# Mutations of a nanobody directed at TusB

The nanobody covers a surface of the Marinobacter sulfurtransferase complex subunit TusB where largely hydrophobic strands lie between loops and helices bearing several acidic side chains.

Target sequence: MTSLHTLHILNKTPGHPRSAACMEALRPGDALLLTENAVLALATSGCRGINIPVYALMPDVKARGLEQNAGEAALVSYPDMVDLTARAQHIISW

Starting binder sequence: QVQLQESGGGLVQAGGSLRLSCTASGRTGNLLGMGWFRQAPGKEREFVATVRWFRDETDYADSVKGRFTISRDNAKNTVYLQMNSLKPEDTAVYYCAAATNPDVRDEEYYRYWGQGTQVTVSS

Predicted structure:
Amino acid sequence: MTSLHTLHILNKTPGHPRSAACMEALRPGDALLLTENAVLALATSGCRGINIPVYALMPDVKARGLEQNAGEAALVSYPDMVDLTARAQHIISW
Amino acid sequence: QVQLQESGGGLVQAGGSLRLSCTASGRTGNLLGMGWFRQAPGKEREFVATVRWFRDETDYADSVKGRFTISRDNAKNTVYLQMNSLKPEDTAVYYCAAATNPDVRDEEYYRYWGQGTQVTVSS
């Protein structure tokens, strides 16, 4: 795996102002991790056109019945999430 | 949007060795792991081995433990399967596969697949 500059962790619903701010802050070399209600973006066009890696926390996806909506997003376990945070140079929680 | 290309298959005598390679290209940032499945004539495709990208965690089918070793080179987006002490029952088409899901033993959770490479072990 290449180095990861910023991991953006988002837990707000797609309509939340912080979600919009997060999407506008994404840059090449970053990654987006969707947690909690942010995984609802998988059911919308909110993730379409994102050109950096997108991850979604599997327990949150399963709790909302969204496994079939993952598309190109990678579904991650809690240990995978820990690995992502350890790889990132910076972490921004939204 | 990920392409997988296998190489290294062929014909080998029982007791011999082969090394398979699989290179991923395209948008590989979402991959959580890569692995190998195999399908012998007339049988269901079965799990062989897998390795995770974020940590040196490997898993093997019982039938190949101690004989096969999976490894990775993340800089080249490549995984290798070193197959030693080959037996005629190892004869199969070997498929490389890549997962975007934490459950890496079940082929259902592998999103991307290679074309397969033939391994034939003669007595």
């Amino acid at each position: 795996m290449t180095s990861l500059h910023t991991l953006h962790i988002l837990n707000k619903t797609p309509g939340h102002p912080r979600s919009a701010a997060c999407m506008e802050a994404l840059r090449p070399g970053d990654a987006l991790l969707l947690t909690e209600n942010a995984v609802l973006a998988l059911a919308t066009s909110g993730c379409r056109g994102i050109n950096i890696p997108v991850y979604a926390l599997m327990p949150d996806v399963k709790a909302r019945g969204l496994e079939q909506n993952a598309g190109e997003a990678a579904l991650v376990s809690y240990p995978d999430m820990v690995d992502l945070t350890a790889r990132a140079q910076h972490i921004i929680s939204w | 949007q990920v392409q997988l290309q296998e190489s290294g298959g062929g014909l080998v005598q029982a007791g011999g060795s082969l090394r398979l390679s699989c290179t991923a290209s395209g948008r590989t940032g979402n991959l959580l792991g890569m692995g190998w499945f195999r399908q012998a004539p007339g049988k269901e495709r079965e799990f062989v081995a897998t390795v995770r990208w974020f940590r040196d965690e490997t898993d093997y089918a019982d039938s190949v433990k101690g004989r096969f070793t999976i490894s990775r080179d993340n800089a080249k987006n490549t995984v290798y399967l070193q197959m030693n002490s080959l037996k005629p029952e190892d004869t199969a088409v070997y498929y490389c596969a890549a997962a975007t899901n934490p459950d890496v033993r079940d082929e259902e959770y592998y999103r991307y697949w290679g074309q397969g490479t033939q391994v034939t072990v003669s007595s």

All structures are computed rather than measured, as is each verdict on whether a mutation helps or harms binding. Numbering is sequential along each chain and follows no antibody scheme. Mutations are always in the binder.

1. G29F/W53F/N101Y alters all three CDRs. G29 hydrogen-bonds through its backbone to target Y55, W53 has no stable contact, and N101 grazes target M58 and L75. This variant is predicted to bind better than the starting design and is carried forward. F29 now rests on target N51, I52 and P53, while Y101 lies against target M58 and L75 and bonds to the E67 backbone. Binder Q1 and R27 also gain polar contacts, although R111 loses a salt bridge. The added rings probably bury more surface, but their contributions cannot be separated.

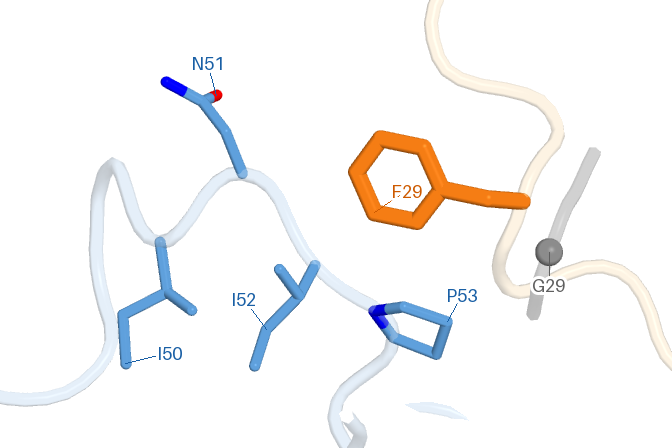
G29F, with the old residue in gray, the new in orange and target I50, N51, I52 and P53 in blue. Throughout, dashed lines are the polar contacts of just the one model drawn; the description keeps to bonds found in a majority of the models.

2. In R55Y/D56E/R111T, the outgoing R55 forms salt bridges with target D80 and D83, D56 has no lasting partner, and R111 bonds to the target G71 backbone. The mutations are predicted to make the binder inferior to the best design so far. No reliable binding pose emerges, perhaps because losing two arginines weakens attraction to an acidic surface.

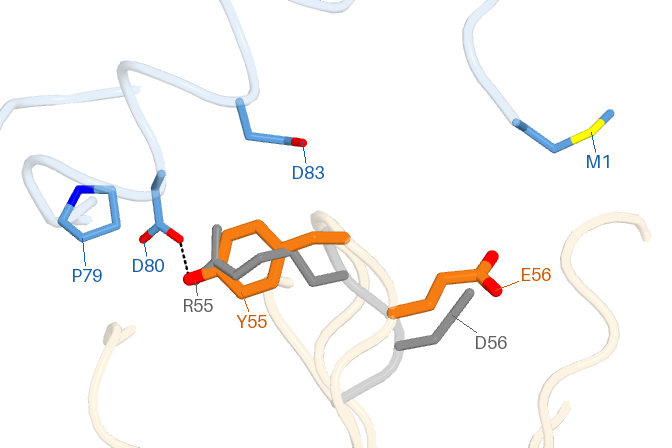
R55Y/D56E with target P79, D80 and D83.

3. N30R/R55I replaces N30, which hydrogen-bonds to the backbone of target V54 and E72, and the salt-bridging R55. Predicted binding is greatly reduced. The binder cannot be placed with confidence; arginine may be too long to reproduce the close backbone bonds of asparagine.

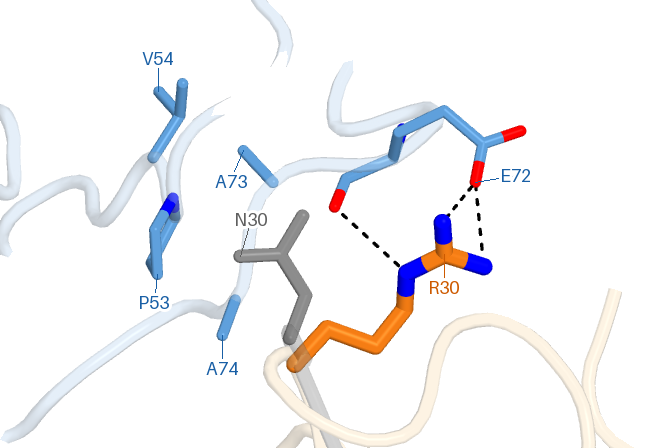
N30R with target P53, V54 and E72.

4. F29N/F53W/F54V changes F29 on the target N51–P53 loop, the uninvolved F53, and F54, which lies against target Y55, V76, D80, L84 and R87. In the calculation, this mutant underperforms the best design so far. Its pose is uncertain, but removing two contacting rings plausibly costs hydrophobic packing.

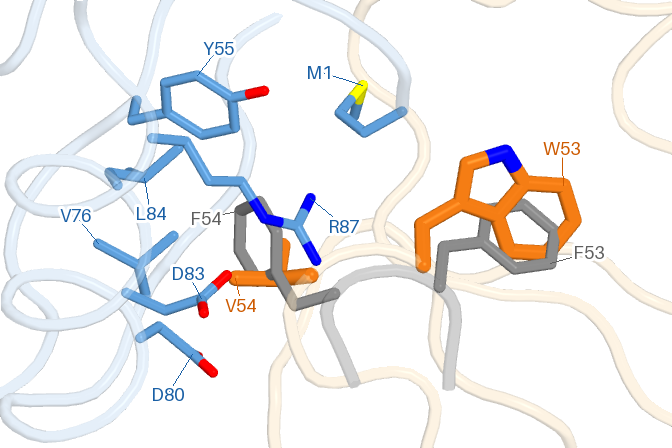
F53W/F54V with target Y55, V76, L84 and R87.

5. N30K/R52K/Y101P alters the backbone-binding N30, the R52 that pairs with target D80, and the Y101 that covers target M58 and L75. The variant is expected to bind far worse. No dependable pose is found. Proline may distort CDR3 as well as removing a ring, though any of the mutations could be responsible.

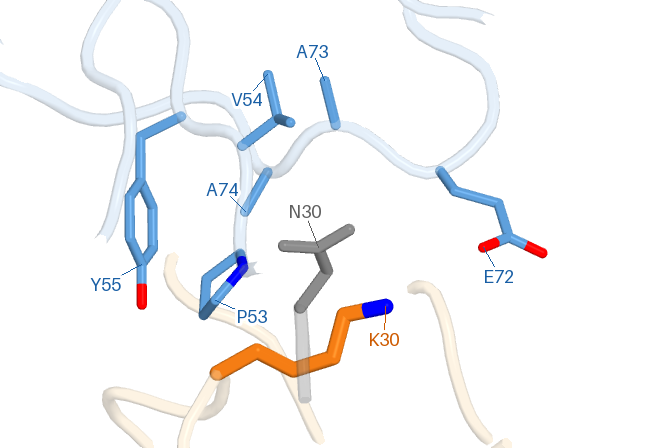
N30K with target V54, E72 and A74.

6. R55D alone reverses the charge of the residue paired with target D80 and D83. This leaves the binder inferior in modelled binding. Its new contacts are unresolved, but repulsion between aspartate and the two target carboxylates is a likely cause.

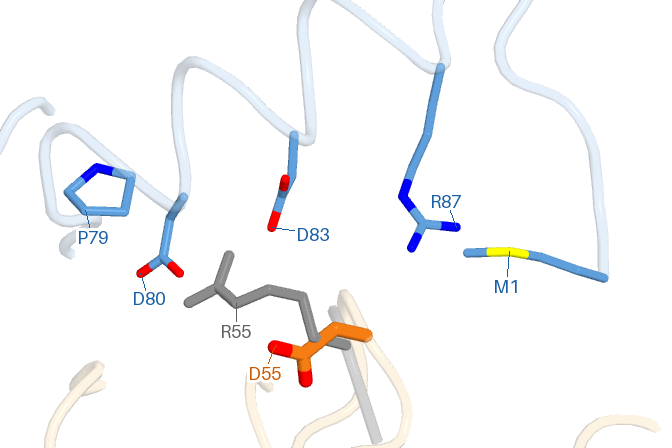
R55D with target D80, D83 and R87.

7. F54L exchanges the ring lying against target Y55, V76, D80, L84 and R87 for a branched aliphatic side chain. Predicted binding improves, and the mutation is kept. L54 contacts target D80 and L84, binder L32 gains contact with target Y55, and binder R55 loses its salt bridge to target D83. Leucine may fit against the helix more easily despite touching less of it.

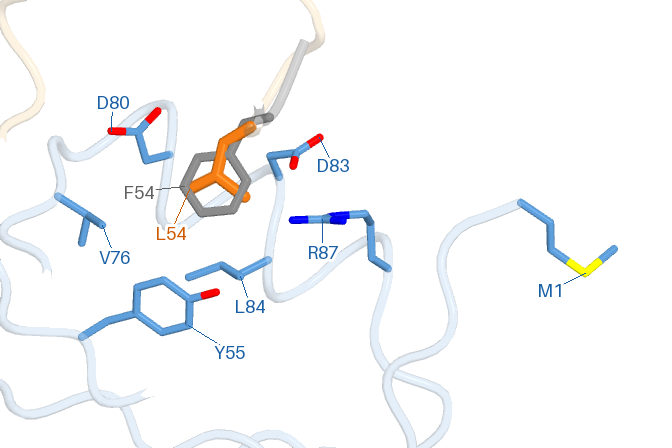
F54L with target Y55, V76, D80 and L84.

8. R55P/Y101N/D106I replaces R55, now against target P79 and D83 and paired with D80, along with Y101 on target M58 and L75 and the noncontacting D106. The mutant is computed to fall far short of the best design so far. It has no well-defined pose. Proline could strain CDR2, and asparagine presumably gives up the tyrosine's packing.

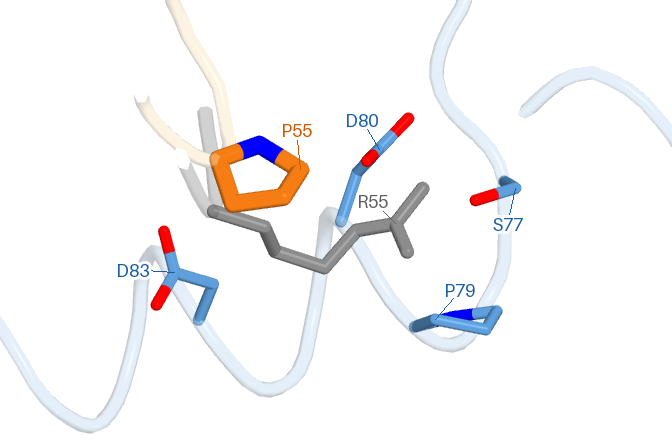
R55P with target P79, D80 and D83.

9. L32I/R55A/E57G changes the same R55, together with L32, which touches target Y55, A74 and V76, and E57, which has no stable contact. The variant is predicted to bind better and becomes the best design so far. A55 sits against target P79 and bonds through its backbone to target D80, while I32 makes only light contact. Binder L54 gains a backbone bond to target R87, and T100 meets target A74. The salt bridge from position 55 thus appears dispensable, possibly because a small residue lets CDR2 settle closer.

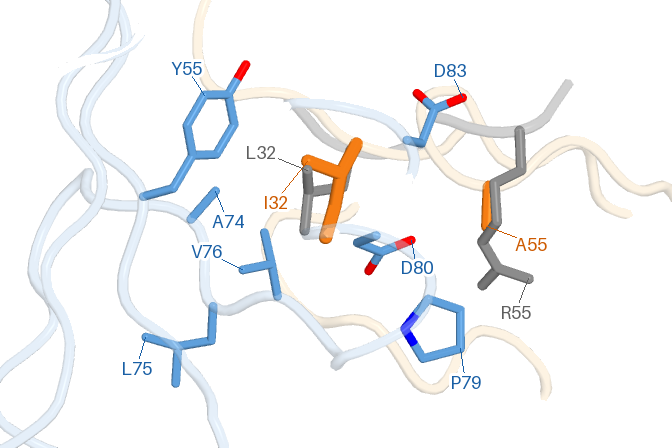
L32I/R55A with target Y55, A74, P79 and D80.

10. F29Y/I32N/P102L alters F29 on the target N51–P53 loop, the lightly engaged I32, and P102, which rests on target M58 and L75. The mutations are expected to make the binder far inferior. With no trustworthy pose, the cause is unclear; added polarity near hydrophobic surface or crowding by leucine could each contribute.

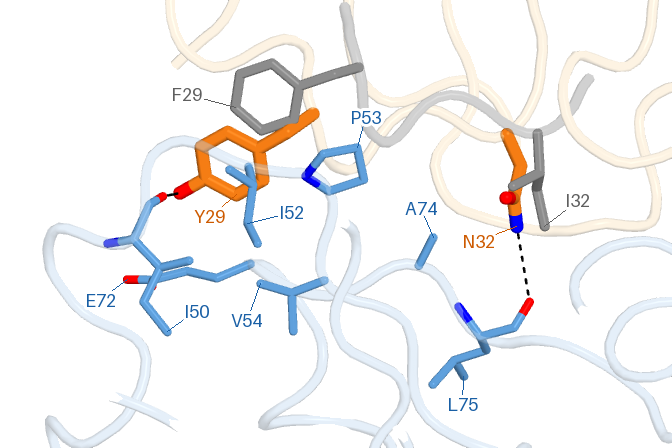
F29Y/I32N with target I52, P53, A74 and L75.

11. F29G/F53L/A55R changes F29 on that loop, F53, whose backbone now bonds to target R87, and A55 beside target P79. Computed binding drops sharply. G29 makes just a backbone bond to target Y55, and R55 regains its salt bridge to target D80. Binder R27 loses its bond to target N51, and L54 loses contact with target L84 and R87. The restored charge pair apparently cannot offset these losses.

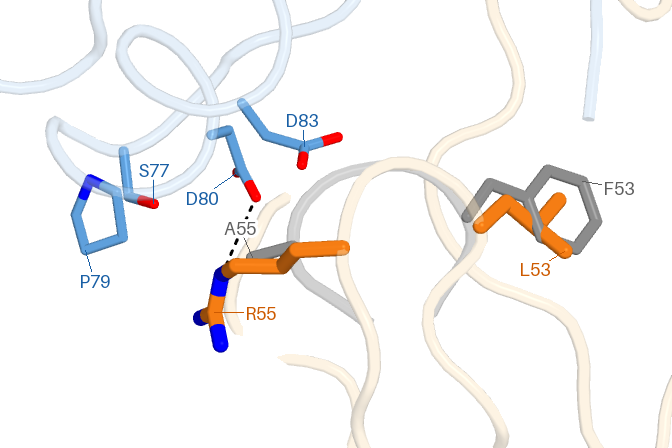
F53L/A55R with target P79, D80 and D83.

12. F29S/I32L/R111K replaces the loop-covering F29, I32 at the edge of the target strands, and R111, bonded to the target G71 backbone. In the model, the binder underperforms by a wide margin. K111 keeps that bond and L32 contacts target Y55, A74 and V76, but S29 only brushes the surface and R27 again releases target N51. The missing phenyl ring is the likeliest cause.

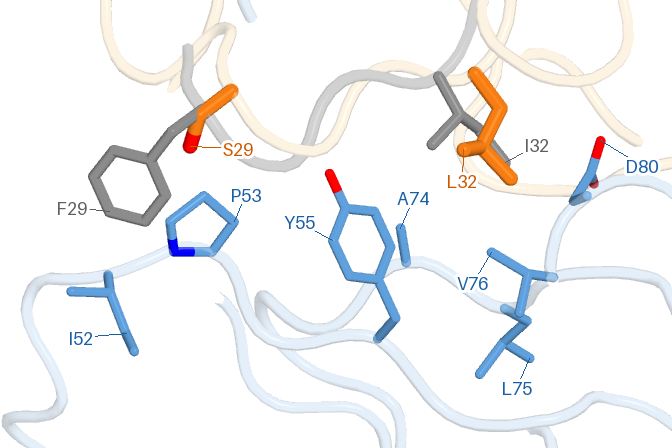
F29S/I32L with target P53, Y55, A74 and V76.

13. L54Y/Y101S changes L54, which contacts target Y55, D80, L84 and R87, and Y101, which engages target M58, E67 and L75. This variant is predicted to bind much worse. Y54 packs broadly and hydrogen-bonds to target Y55, whereas S101 scarcely reaches target M58 and L75, and binder R27 and T100 lose contacts. Lost packing at 101, excess bulk at 54, or both may be responsible.

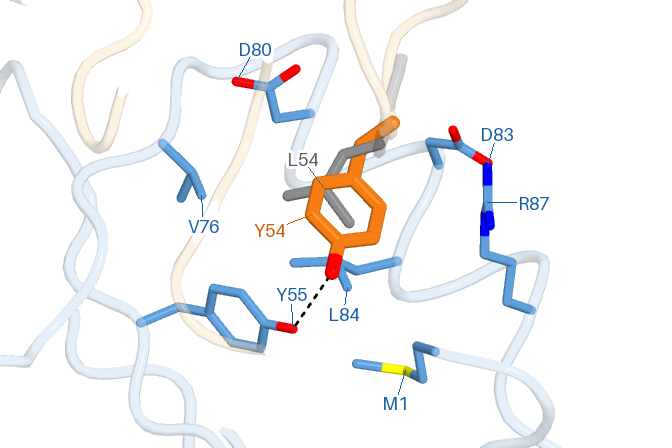
L54Y with target Y55, D80, D83, L84 and R87.

14. F29G/A55S alters the side chains lying on the target N51–P53 loop and on target P79. The pair makes the binder markedly inferior in predicted binding. G29 bonds through its backbone to target Y55, S55 grazes target D83, and R27 loses target N51. Reduced hydrophobic contact at both sites is a plausible explanation.

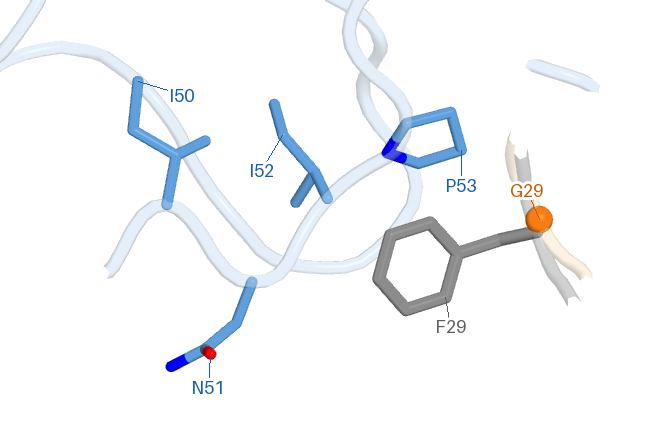
F29G with target N51, I52 and P53.

15. F29G/N30S/I32L changes three CDR1 residues: F29 on the target loop, N30 bonded to target V54 and E72, and the loosely placed I32. Expected binding is strongly reduced. G29 again bonds to target Y55, and S30 makes only faint contacts. Extra packing by binder L32 and L54 seemingly cannot replace the ring and the asparagine's hydrogen bonds.

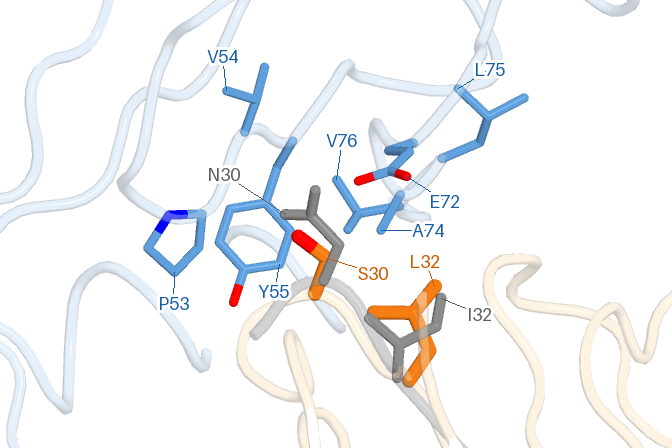
N30S/I32L with target V54, Y55, E72 and V76.

16. D56R/P102A/V104Y replaces P102, on target M58 and L75, and two residues without persistent contacts. The mutant is computed to outperform the best design so far and is carried forward. A102 forms a backbone-to-backbone hydrogen bond with target L75 and lies against target V76 and S77. Y104 skims target D80, and I32 gains target V76. R56 sits near the like-charged target R87, which loses its bonds to the CDR2 backbone. Alanine has the backbone NH that proline lacks, which may outweigh these costs, although its effect is not isolated.

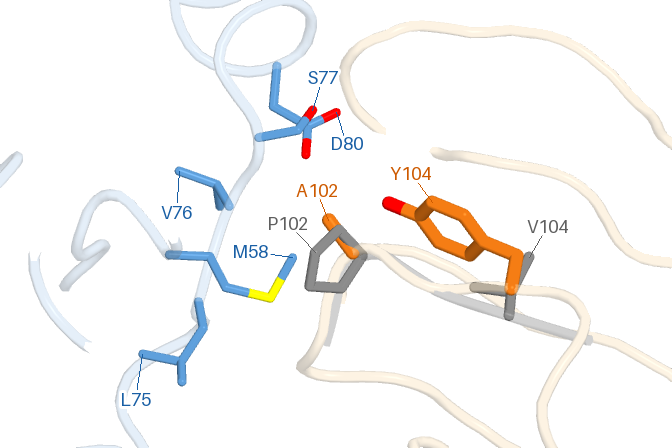
P102A/V104Y with target L75, V76, S77 and D80.

17. D103S/Y109K changes D103, which has no stable partner, and Y109, which grazes target K62. Predicted binding improves, and both mutations are retained. S103 remains out of steady contact and K109 only just reaches target E67, so the contacts do not explain the gain. A more positive net charge may suit the acidic surface.

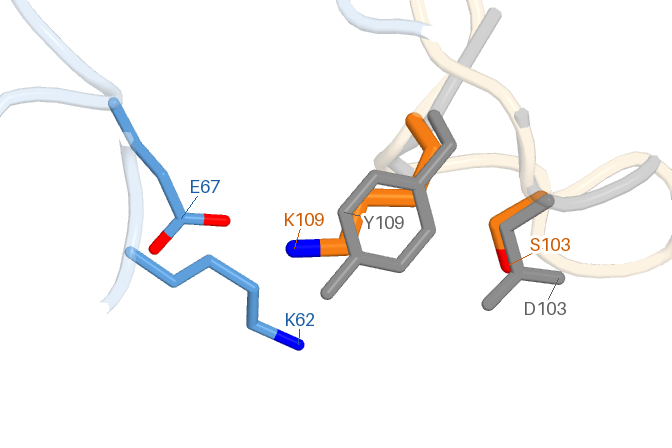
D103S/Y109K with target K62 and E67.

Mutant 17 is the best overall and is predicted to bind far better than the starting design, with a confidently modelled interface. It carries G29F/L32I/W53F/F54L/R55A/D56R/E57G/N101Y/P102A/D103S/V104Y/Y109K.

Final binder sequence: QVQLQESGGGLVQAGGSLRLSCTASGRTFNLIGMGWFRQAPGKEREFVATVRFLARGTDYADSVKGRFTISRDNAKNTVYLQMNSLKPEDTAVYYCAAATYASYRDEEKYRYWGQGTQVTVSS

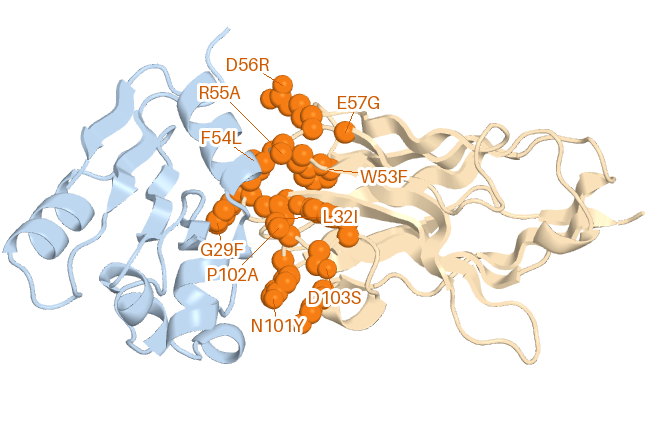
The final complex, with the target in pale blue, the binder in pale orange and side chains that differ from the start as orange spheres.

The predictions favor a binder with phenylalanine at 29 against the target N51–P53 loop and tyrosine at 101 against target M58 and L75. They also favor hydrogen bonds to the target backbone, from the side chain of binder N30 and the main chain of T100 and A102, with R27 pairing with target E72. Facing the target P79–R87 helix, the preferred binder residues are a medium-sized hydrophobic leucine at 54 and a small alanine at 55. Only F54L and R55D are tested singly, so the other preferences are inferred from combinations and contacts. On that evidence, designs should avoid small or polar replacements at 29 and 101, long basic residues at 30, and an acidic residue at 55 opposite target D80 and D83.